# Substitutions in a minibinder against UPF0179 protein EU534_00615

The target was UPF0179 protein EU534_00615, or possibly one domain of it, from unclassified Candidatus Heimdallarchaeota.

Target sequence: MVISLVPKAVAKEGYQFTHLGGTETCKSCKFISVCVNSLEIGSTYEIIKVREKEHSCLIDDGLMVVCDLKEMNDLLTVKFQKFLDDVVITRKPIDCIEDLCENYDYCVSEKYALISKVKVLKNKGKIHCPLKYDLVLIEGKKITQ

Starting binder: NMKSFNKKNLLEELDELEEKFPEYSELIEEFRYFLRVVPSGHLSKEDKFMVRVIMRVIRILKALQ

Here is the predicted structure of the unmutated complex.
């Protein structure tokens, strides 16, 4: 698990969020290590505990609170291949222009913007695509070099 | 695409668009309220969707001017 800072207004157990990284202003924040650099950009986290310690944020007009986080497995689509029995697959980025599709974030993300190797943890089955791609939703983890 | 999400930039674009499209002032104010309260670095799935809606509306209005 990982410890970070989360805006107090949304800090409750079970809250899930995607980390987008810090801004240029965060570079001068004394909490950048715990707030920003402890988390992976594009990864999703769930709050498992809200601690009592609070700090001000330089860019958001509120308090940040220390939280214990669980890193969630990624939910992402892959174009259907004959088998998804392999533990590790090579995934190509999916071109999609339907940015208001309910599944858009499973298909298009900064984390998976390049050809990636992905460890498949669960096959969640076929998923609808308005552009008629043949897509399967998986639960997985990115293999980093 | 969420990697370039920047509240300040979106708020500035909304200000410029309101000057050119005062008939959308109420809608633009609703978008401002959302952008002021949404966390900058940590977005829920629902927040990411609303940011995409705002960005698309901005693109449409820019294409009309």
């Amino acid at each position: 698990m990982v410890i970070s800072l989360v805006p107090k207004a949304v800090a409750k157990e079970g809250y899930q969020f995607t980390h987008l990284g810090g801004t240029e202003t965060c570079k001068s924040c004394k909490f950048i290590s715990v707030c920003v650099n402890s988390l992976e950009i594009g990864s999703t986290y769930e709050i498992i505990k809200v601690r009592e310690k609070e700090h001000s944020c330089l860019i958001d007009d509120g308090l940040m609170v220390v939280c214990d986080l669980k890193e969630m497995n990624d939910l992402l689509t892959v174009k259907f291949q004959k088998f998804l029995d392999d533990v590790v697959i090579t995934r190509k980025p999916i071109d999609c222009i339907e940015d208001l599709c309910e599944n858009y974030d499973y298909c298009v993300s900064e984390k998976y913007a390049l050809i990636s190797k992905v460890k498949v943890l669960k096959n969640k089955g076929k998923i609808h695509c308005p552009l008629k791609y043949d897509l399967v939703l998986i639960e997985g983890k990115k293999i980093t070099q | 695409n969420m990697k370039s999400f920047n509240k300040k930039n979106l708020l500035e674009e909304l200000d410029e668009l309101e000057e050119k499209f005062p008939e959308y002032s109420e809608l633009i104010e609703e978008f401002r309220y959302f952008l002021r309260v949404v966390p900058s670095g940590h977005l829920s799935k629902e927040d990411k969707f609303m940011v995409r809606v705002i960005m698309r509306v901005i693109r449409i209005l820019k294409a009309l001017q």

All structures and binding outcomes here are predictions, with no affinity measurements behind them.

## 1. Position 56

Changing R to E at position 56 of the binder gave a predicted loss against the parent, the best design so far, which here was the start. R56, in the binder's third helix, had formed a salt bridge with target D99 and lain against target L100. The variant could not be placed reliably on the target, but bringing a negative charge up to D99 was a likely cause. The substitution was dropped.

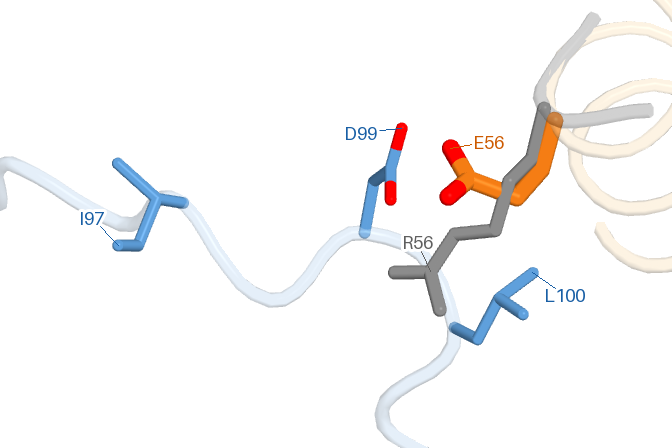
R to E at position 56 near target I97, D99 and L100, with the old side chain gray, the new one orange and target residues blue. Dashes in these pictures mark polar contacts in a single prediction; a bond that most other predictions lack is treated as absent in the text.

## 2. Position 49

With F to Y at position 49, computed binding stayed about level. Either ring rested against target L100 from the third helix, and the added hydroxyl found no partner, suggesting that the ring supplied what this contact needed. The parent was kept.

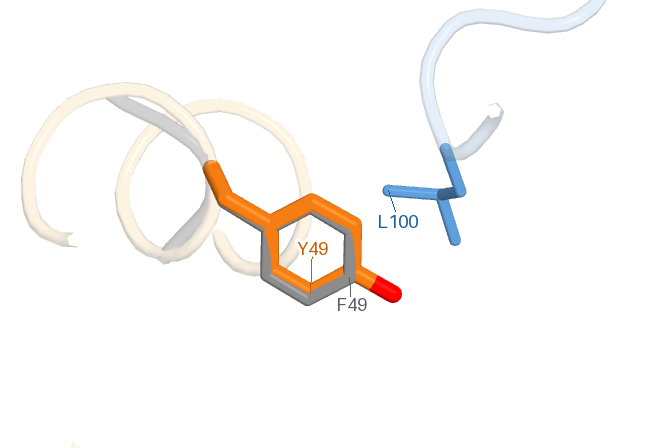
F to Y at position 49, with target L100.

## 3. Positions 39 and 41

The pair P to I at position 39 and G to E at position 41 ranked lower and was not kept. In the loop before the third helix, P39 had touched target P7 and V10, while G41 had made a backbone hydrogen bond with target L20. No dependable pose emerged for the variant. A branched side chain or a new charge might have disturbed the loop's fit, but their effects could not be separated.

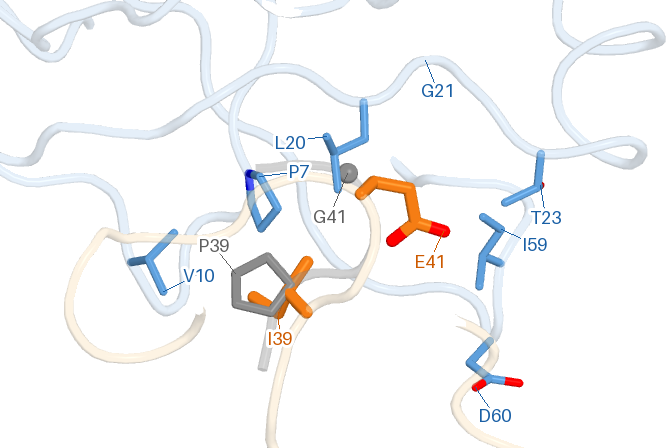
P to I at position 39 and G to E at position 41, with target residues including P7, V10, L20 and D60.

## 4. Position 52

Computed binding went down with Q in place of R, the substitution R to Q at position 52. From the third helix, R52 had formed a salt bridge with target D105, hydrogen-bonded to the backbone of target D99 and packed against D99 and Y104. The variant's placement was uncertain. Glutamine is shorter and neutral, so it probably could not serve this acidic patch as arginine had. R52 stayed.

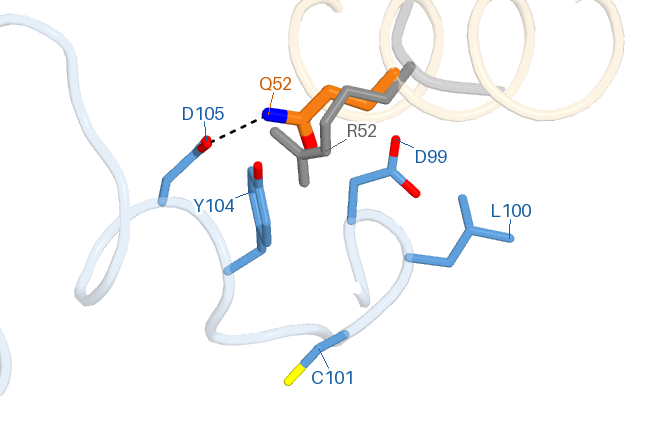
R to Q at position 52, with target D99, L100, C101, Y104 and D105.

## 5. Positions 7 and 43

A large predicted loss followed K to R at position 7 together with L to D at position 43. K7, in the first helix, had paired with target D60. The loop residue L43 had shared backbone hydrogen bonding with target T18 and covered target L20. The variant had no trustworthy pose. Aspartate against a hydrophobic leucine seemed the harsher change, since arginine preserved the charge at 7, but neither was tested alone. Both were discarded.

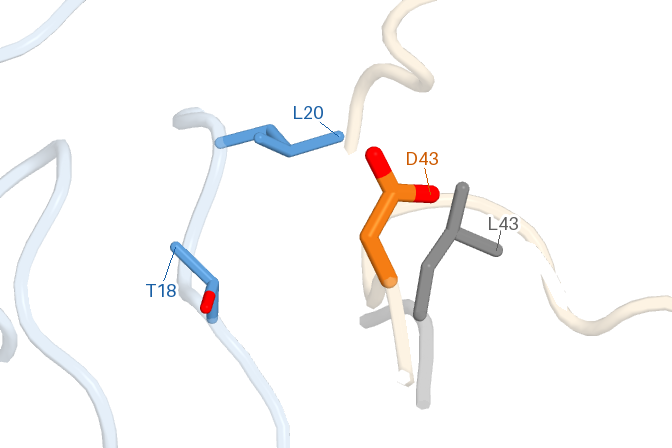
L to D at position 43, with target T18 and L20.

## 6. Positions 42 and 52

Combining H to Y at position 42 with R to D at position 52 ranked far lower, and the parent stood. The binder's loop residue H42 had hydrogen-bonded to target H19 and the backbone of target L5, while nestling against target F17 and H19. The model could not settle on a binding arrangement for the variant. Tyrosine may have been too large for the histidine's site, and aspartate at 52 could have repelled target D99 and D105, so either might have contributed.

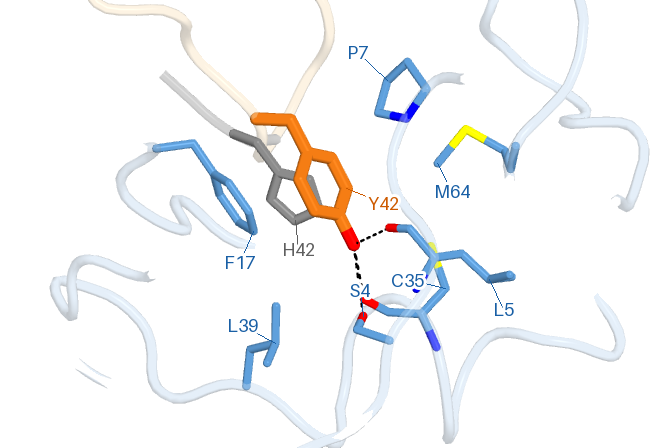
H to Y at position 42, with target residues including L5, P7 and F17.

## 7. Positions 39 and 53

P to G at position 39, with V to I at position 53, left the ranking essentially unchanged. G39 only grazed target P7 and D60, where proline had packed against P7 and V10. In the third helix, I53 made weaker contact with target L100 than valine had. Meanwhile, binder G41 gained a backbone hydrogen bond to target H19, and binder H42 reached target V6, perhaps offsetting the looser packing. Neither substitution was carried forward.

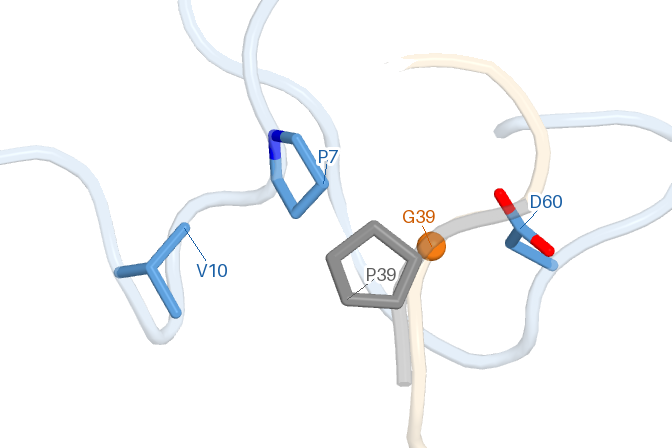
P to G at position 39, with target P7, V10 and D60.

## 8. Positions 2 and 40

There was no clear predicted gain or loss from M to L at position 2 with S to T at position 40. In the N-terminal loop, L2 only brushed target L20, which methionine had packed against. T40 lost serine's hydrogen bonds to target D60 but leaned on target I59, and binder H42 added contact with target P7. The new packing may have balanced what was lost. The parent remained.

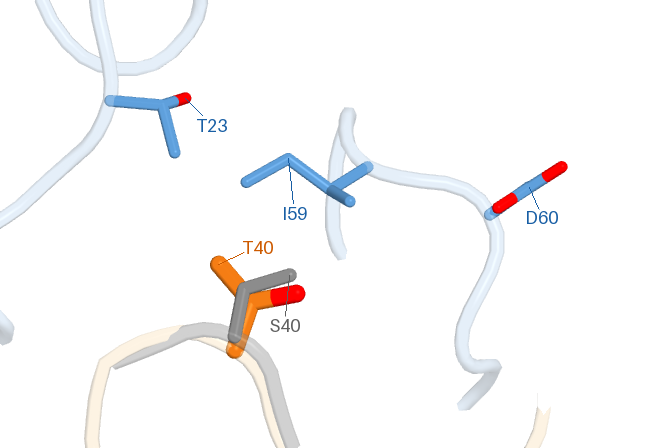
S to T at position 40, with target T23, I59 and D60.

## 9. Position 3

The charge reversal K to E at position 3 ranked about the same and was not adopted. K3 had lain against target E110 without a salt bridge, whereas E3 sat near the like charge of target E24. The lack of a penalty suggested that lysine contributed little here, and that the N-terminal loop could accommodate the acid.

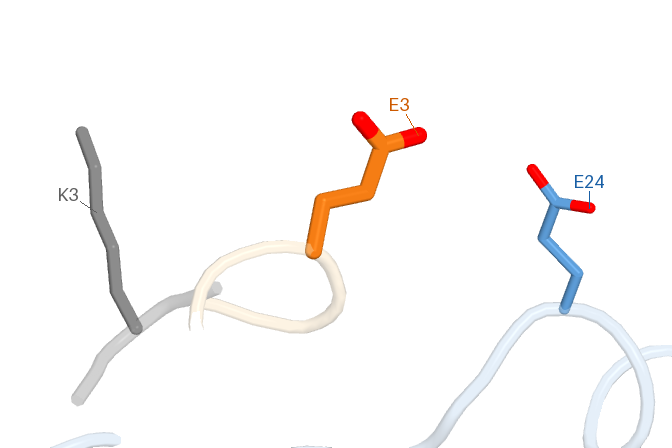
K to E at position 3 near target E24, with the old binder laid onto the new pose.

## 10. Positions 5 and 56

Computed binding held steady with F to L at position 5 and R to L at position 56. Binder residue 5 lost its contact with target L20, although neighbouring binder S4 gained a backbone hydrogen bond to that residue. L56 still met target L100 but could not form the salt bridge to D99. Packing also fell away between binder P39, K48 and R52 and target V10, T18 and D99, respectively.

Read alongside trial 1, this suggested that position 56 could do without a positive charge more easily than it could accept a negative one. The parent was retained.

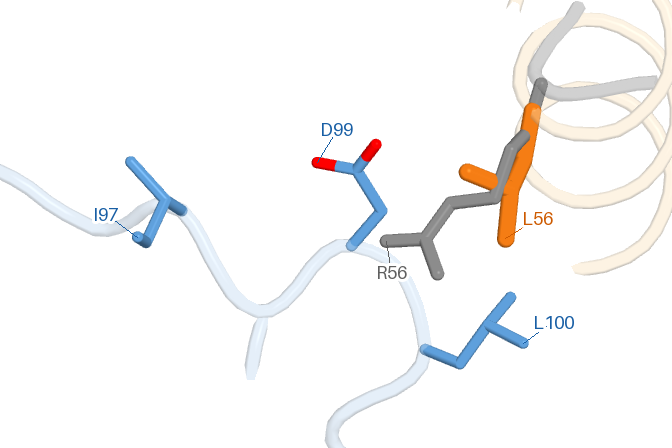
R to L at position 56, with target I97, D99 and L100.

## 11. Positions 43 and 48

L to P at position 43 plus K to N at position 48 produced a predicted loss, and both were dropped. K48, in the third helix, had hydrogen-bonded to target T18 and formed a salt bridge with target D105. The variant's pose was too uncertain to read. Proline lacks the amide hydrogen that L43 could offer to the T18 backbone, and asparagine lacks lysine's reach and charge, so both were plausible causes.

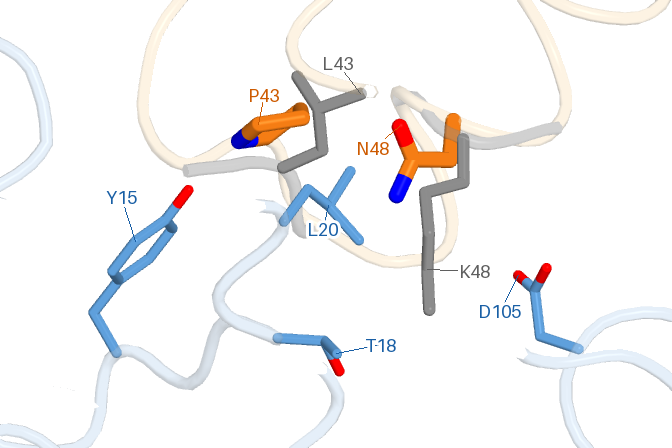
L to P at position 43 and K to N at position 48, with target Y15, T18, L20 and D105.

## 12. Position 41

With G to N at position 41, computed binding went up. N41 preserved the backbone hydrogen bond with target L20, added one to target H19 and packed against target G21, while binder P39 lost contact with target V10. Asparagine adopts many of the loop conformations open to glycine, and it probably filled space beside G21 without distorting the backbone. This design became the parent.

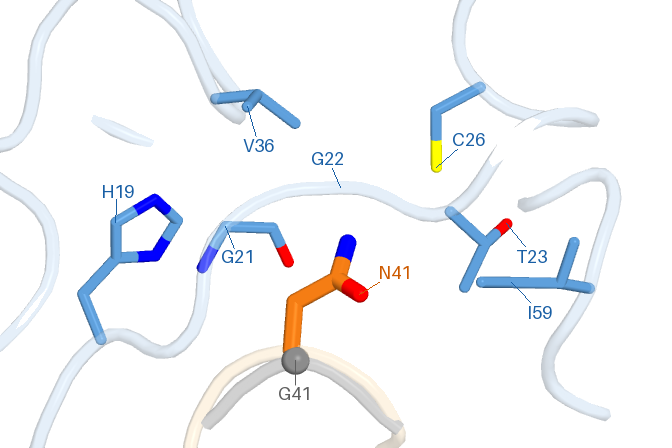
G to N at position 41, with target residues including H19, G21, G22 and T23.

## 13. Positions 3 and 43

K to N at position 3 and L to Y at position 43 together ranked lower than the new parent. N3 lost lysine's contact with target E110. Y43 maintained the backbone bond with target T18 and the packing on L20, but binder K48 lost its hydrogen bond to T18. Because position 3 had tolerated a charge reversal, the bulky ring was the likelier cause, though it was not isolated. Neither was kept.

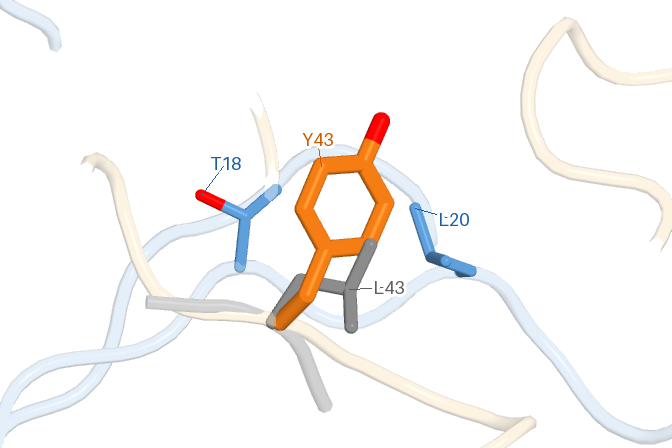
L to Y at position 43, with target T18 and L20.

## 14. Positions 40 and 48

Computed binding went down for S to T at position 40 with K to E at position 48. This time T40 reproduced the parent's contacts with target I59 and D60, and binder P39 regained target V10. E48 still hydrogen-bonded to target T18, but placed a negative charge near target D105, where lysine had made a salt bridge. That repulsion was the most plausible explanation. The parent stayed.

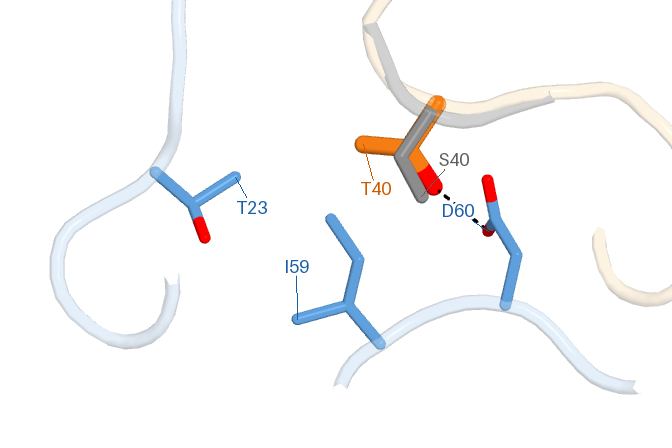
S to T at position 40, with target T23, I59 and D60.

## 15. Positions 7 and 49

Two conservative substitutions, K to R at position 7 and F to Y at position 49, gave a predicted loss and were set aside. R7 still paired with target D60, and Y49 still rested on target L100. Only the contact between binder K3 and target E110 disappeared, which did little to explain the result. Tyrosine alone had been neutral in trial 2, casting some suspicion on R7, although that was on a different parent.

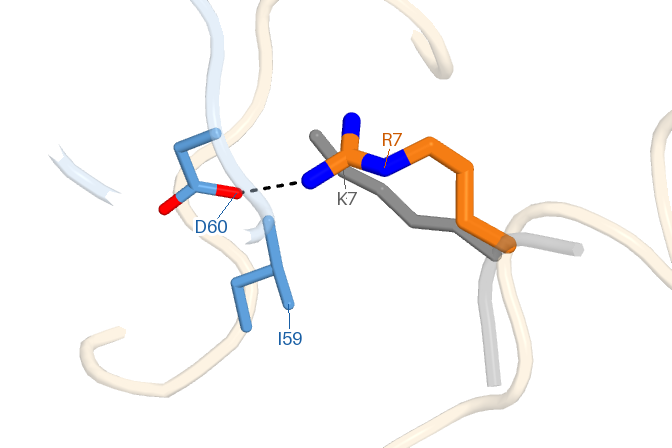
K to R at position 7, with target I59 and D60.

## 16. Positions 2 and 3

M to R at position 2 with K to L at position 3 ranked far higher. Where M2 had only skimmed target L20, R2 lay along target L20, G21 and T23 and hydrogen-bonded to the G21 backbone. L3 kept the contact with target E110, added packing on target L20 and I41, and made a backbone hydrogen bond with L20. Binder S4 also gained hydrogen bonds to E110.

The N-terminal loop appeared to have become an anchor, with leucine covering hydrophobic surface and arginine reaching backbone atoms. The credit belonged to the pair, and both were carried into the new parent.

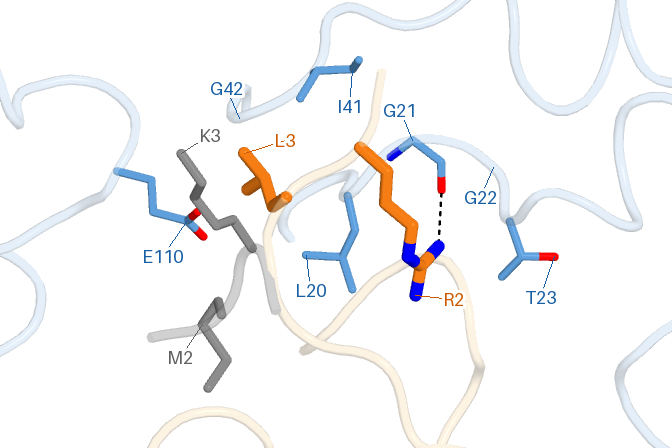
M to R at position 2 and K to L at position 3, with target residues including L20, G21, T23, I41 and E110.

## 17. Positions 4 and 50

Computed binding went down sharply with S to N at position 4 and M to E at position 50. N4 lost serine's hydrogen bonds to target E110. Binder R2 left target L20, G21 and T23 for E110, and a salt bridge regained between binder K48 and target D105 did not make up the difference. Position 50 had no stable target contact in either form, so any effect of glutamate was probably indirect, perhaps through the third helix's packing within the binder. The variant was discarded.

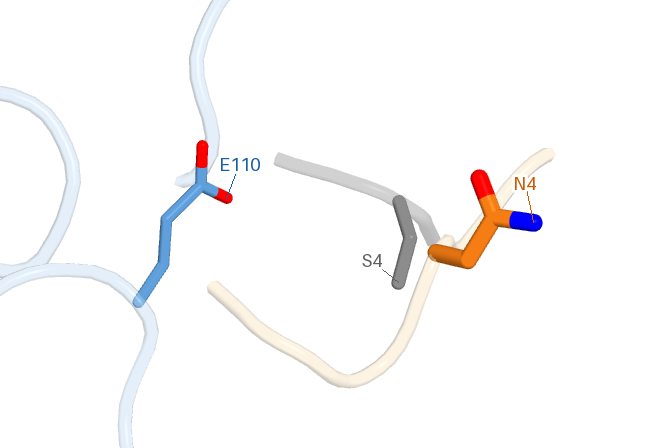
S to N at position 4, with target E110.

## 18. Positions 4 and 55

The same S to N at position 4, now with M to R at position 55, brought a predicted gain. N4 held a backbone hydrogen bond to target E110 but lost serine's side-chain bond, and binder N41 lost its bond to target H19. Position 55, in the third helix, made no lasting target contact before or after. The contacts therefore did not explain the gain. Still, N4 was evidently tolerable, which pointed toward E50 as the trouble in trial 17. Both substitutions entered the parent.

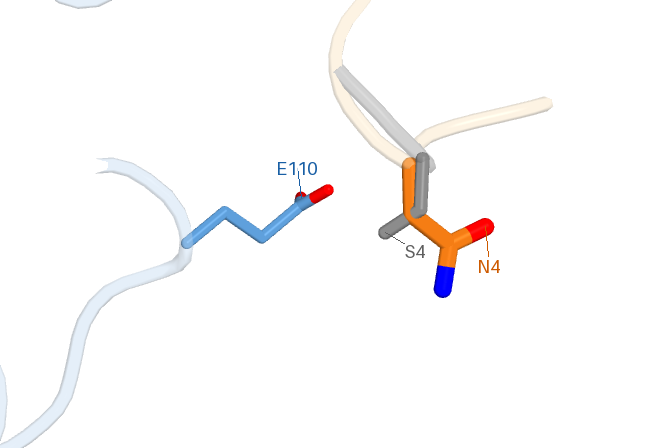
S to N at position 4, shown against target E110.

## 19. Positions 2 and 43

R to N at position 2 with L to F at position 43 caused a large predicted loss. N2 made none of arginine's contacts with target L20, G21 and T23, and binder L3 lost its backbone bond with L20. F43 kept leucine's contacts with target T18 and L20, and binder N41 recovered its bond to target H19, but binder K45 lost its bond to the backbone of target E102. A loosened N-terminal anchor was the likeliest reason, although the ring at 43 may have contributed. The parent was kept.

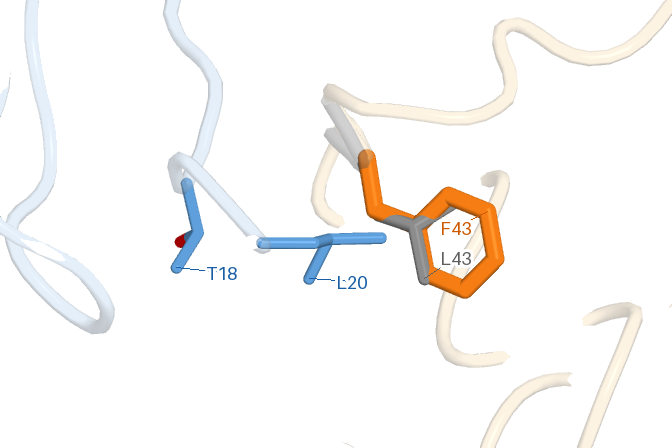
L to F at position 43, with target T18 and L20.

## The resulting design and what the target wants

The best design came from trial 18. It ranked far higher than the start and had a confidently predicted interface, carrying M to R at position 2, K to L at position 3, S to N at position 4, G to N at position 41 and M to R at position 55.

Final binder: NRLNFNKKNLLEELDELEEKFPEYSELIEEFRYFLRVVPSNHLSKEDKFMVRVIRRVIRILKALQ

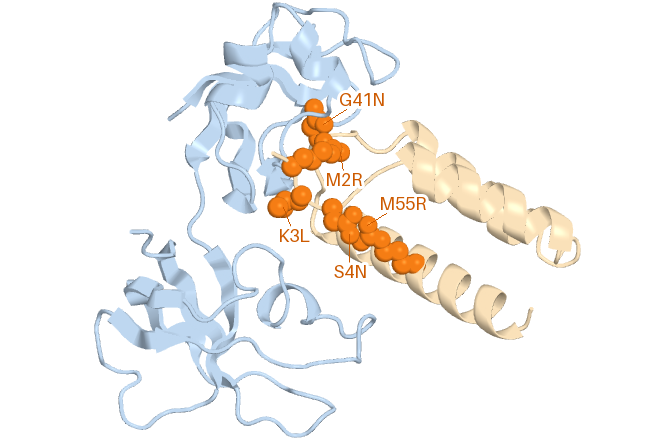
The whole final complex, with the target pale blue, the binder pale orange and side chains that differ from the start as orange spheres.

The predictions favored engaging target T18 through T23 with two binder loops, each hydrogen-bonded to the L20 backbone. At the N-terminus, that meant a long arginine at 2 paired with a hydrophobic leucine at 3. In the other loop, it meant asparagine at 41, with histidine kept at 42 and leucine at 43. Every variant with aspartate, proline or an aromatic ring at 43 ranked lower, though each carried a second substitution. Near target D60, the favored design retained lysine at 7 and a small hydroxyl side chain at 40.

Along the third helix, the predictions favored positive side chains facing target D99 and D105, most clearly R52, supported by K48 and R59. Target L100 suited nonpolar contact from a ring at 49, a small branched residue at 53, and leucine or arginine's long stem at 56. The changes to avoid were acids at 48, 52 and 56, probably glutamate at 50, and shorter neutral replacements for the arginines at 2 and 52.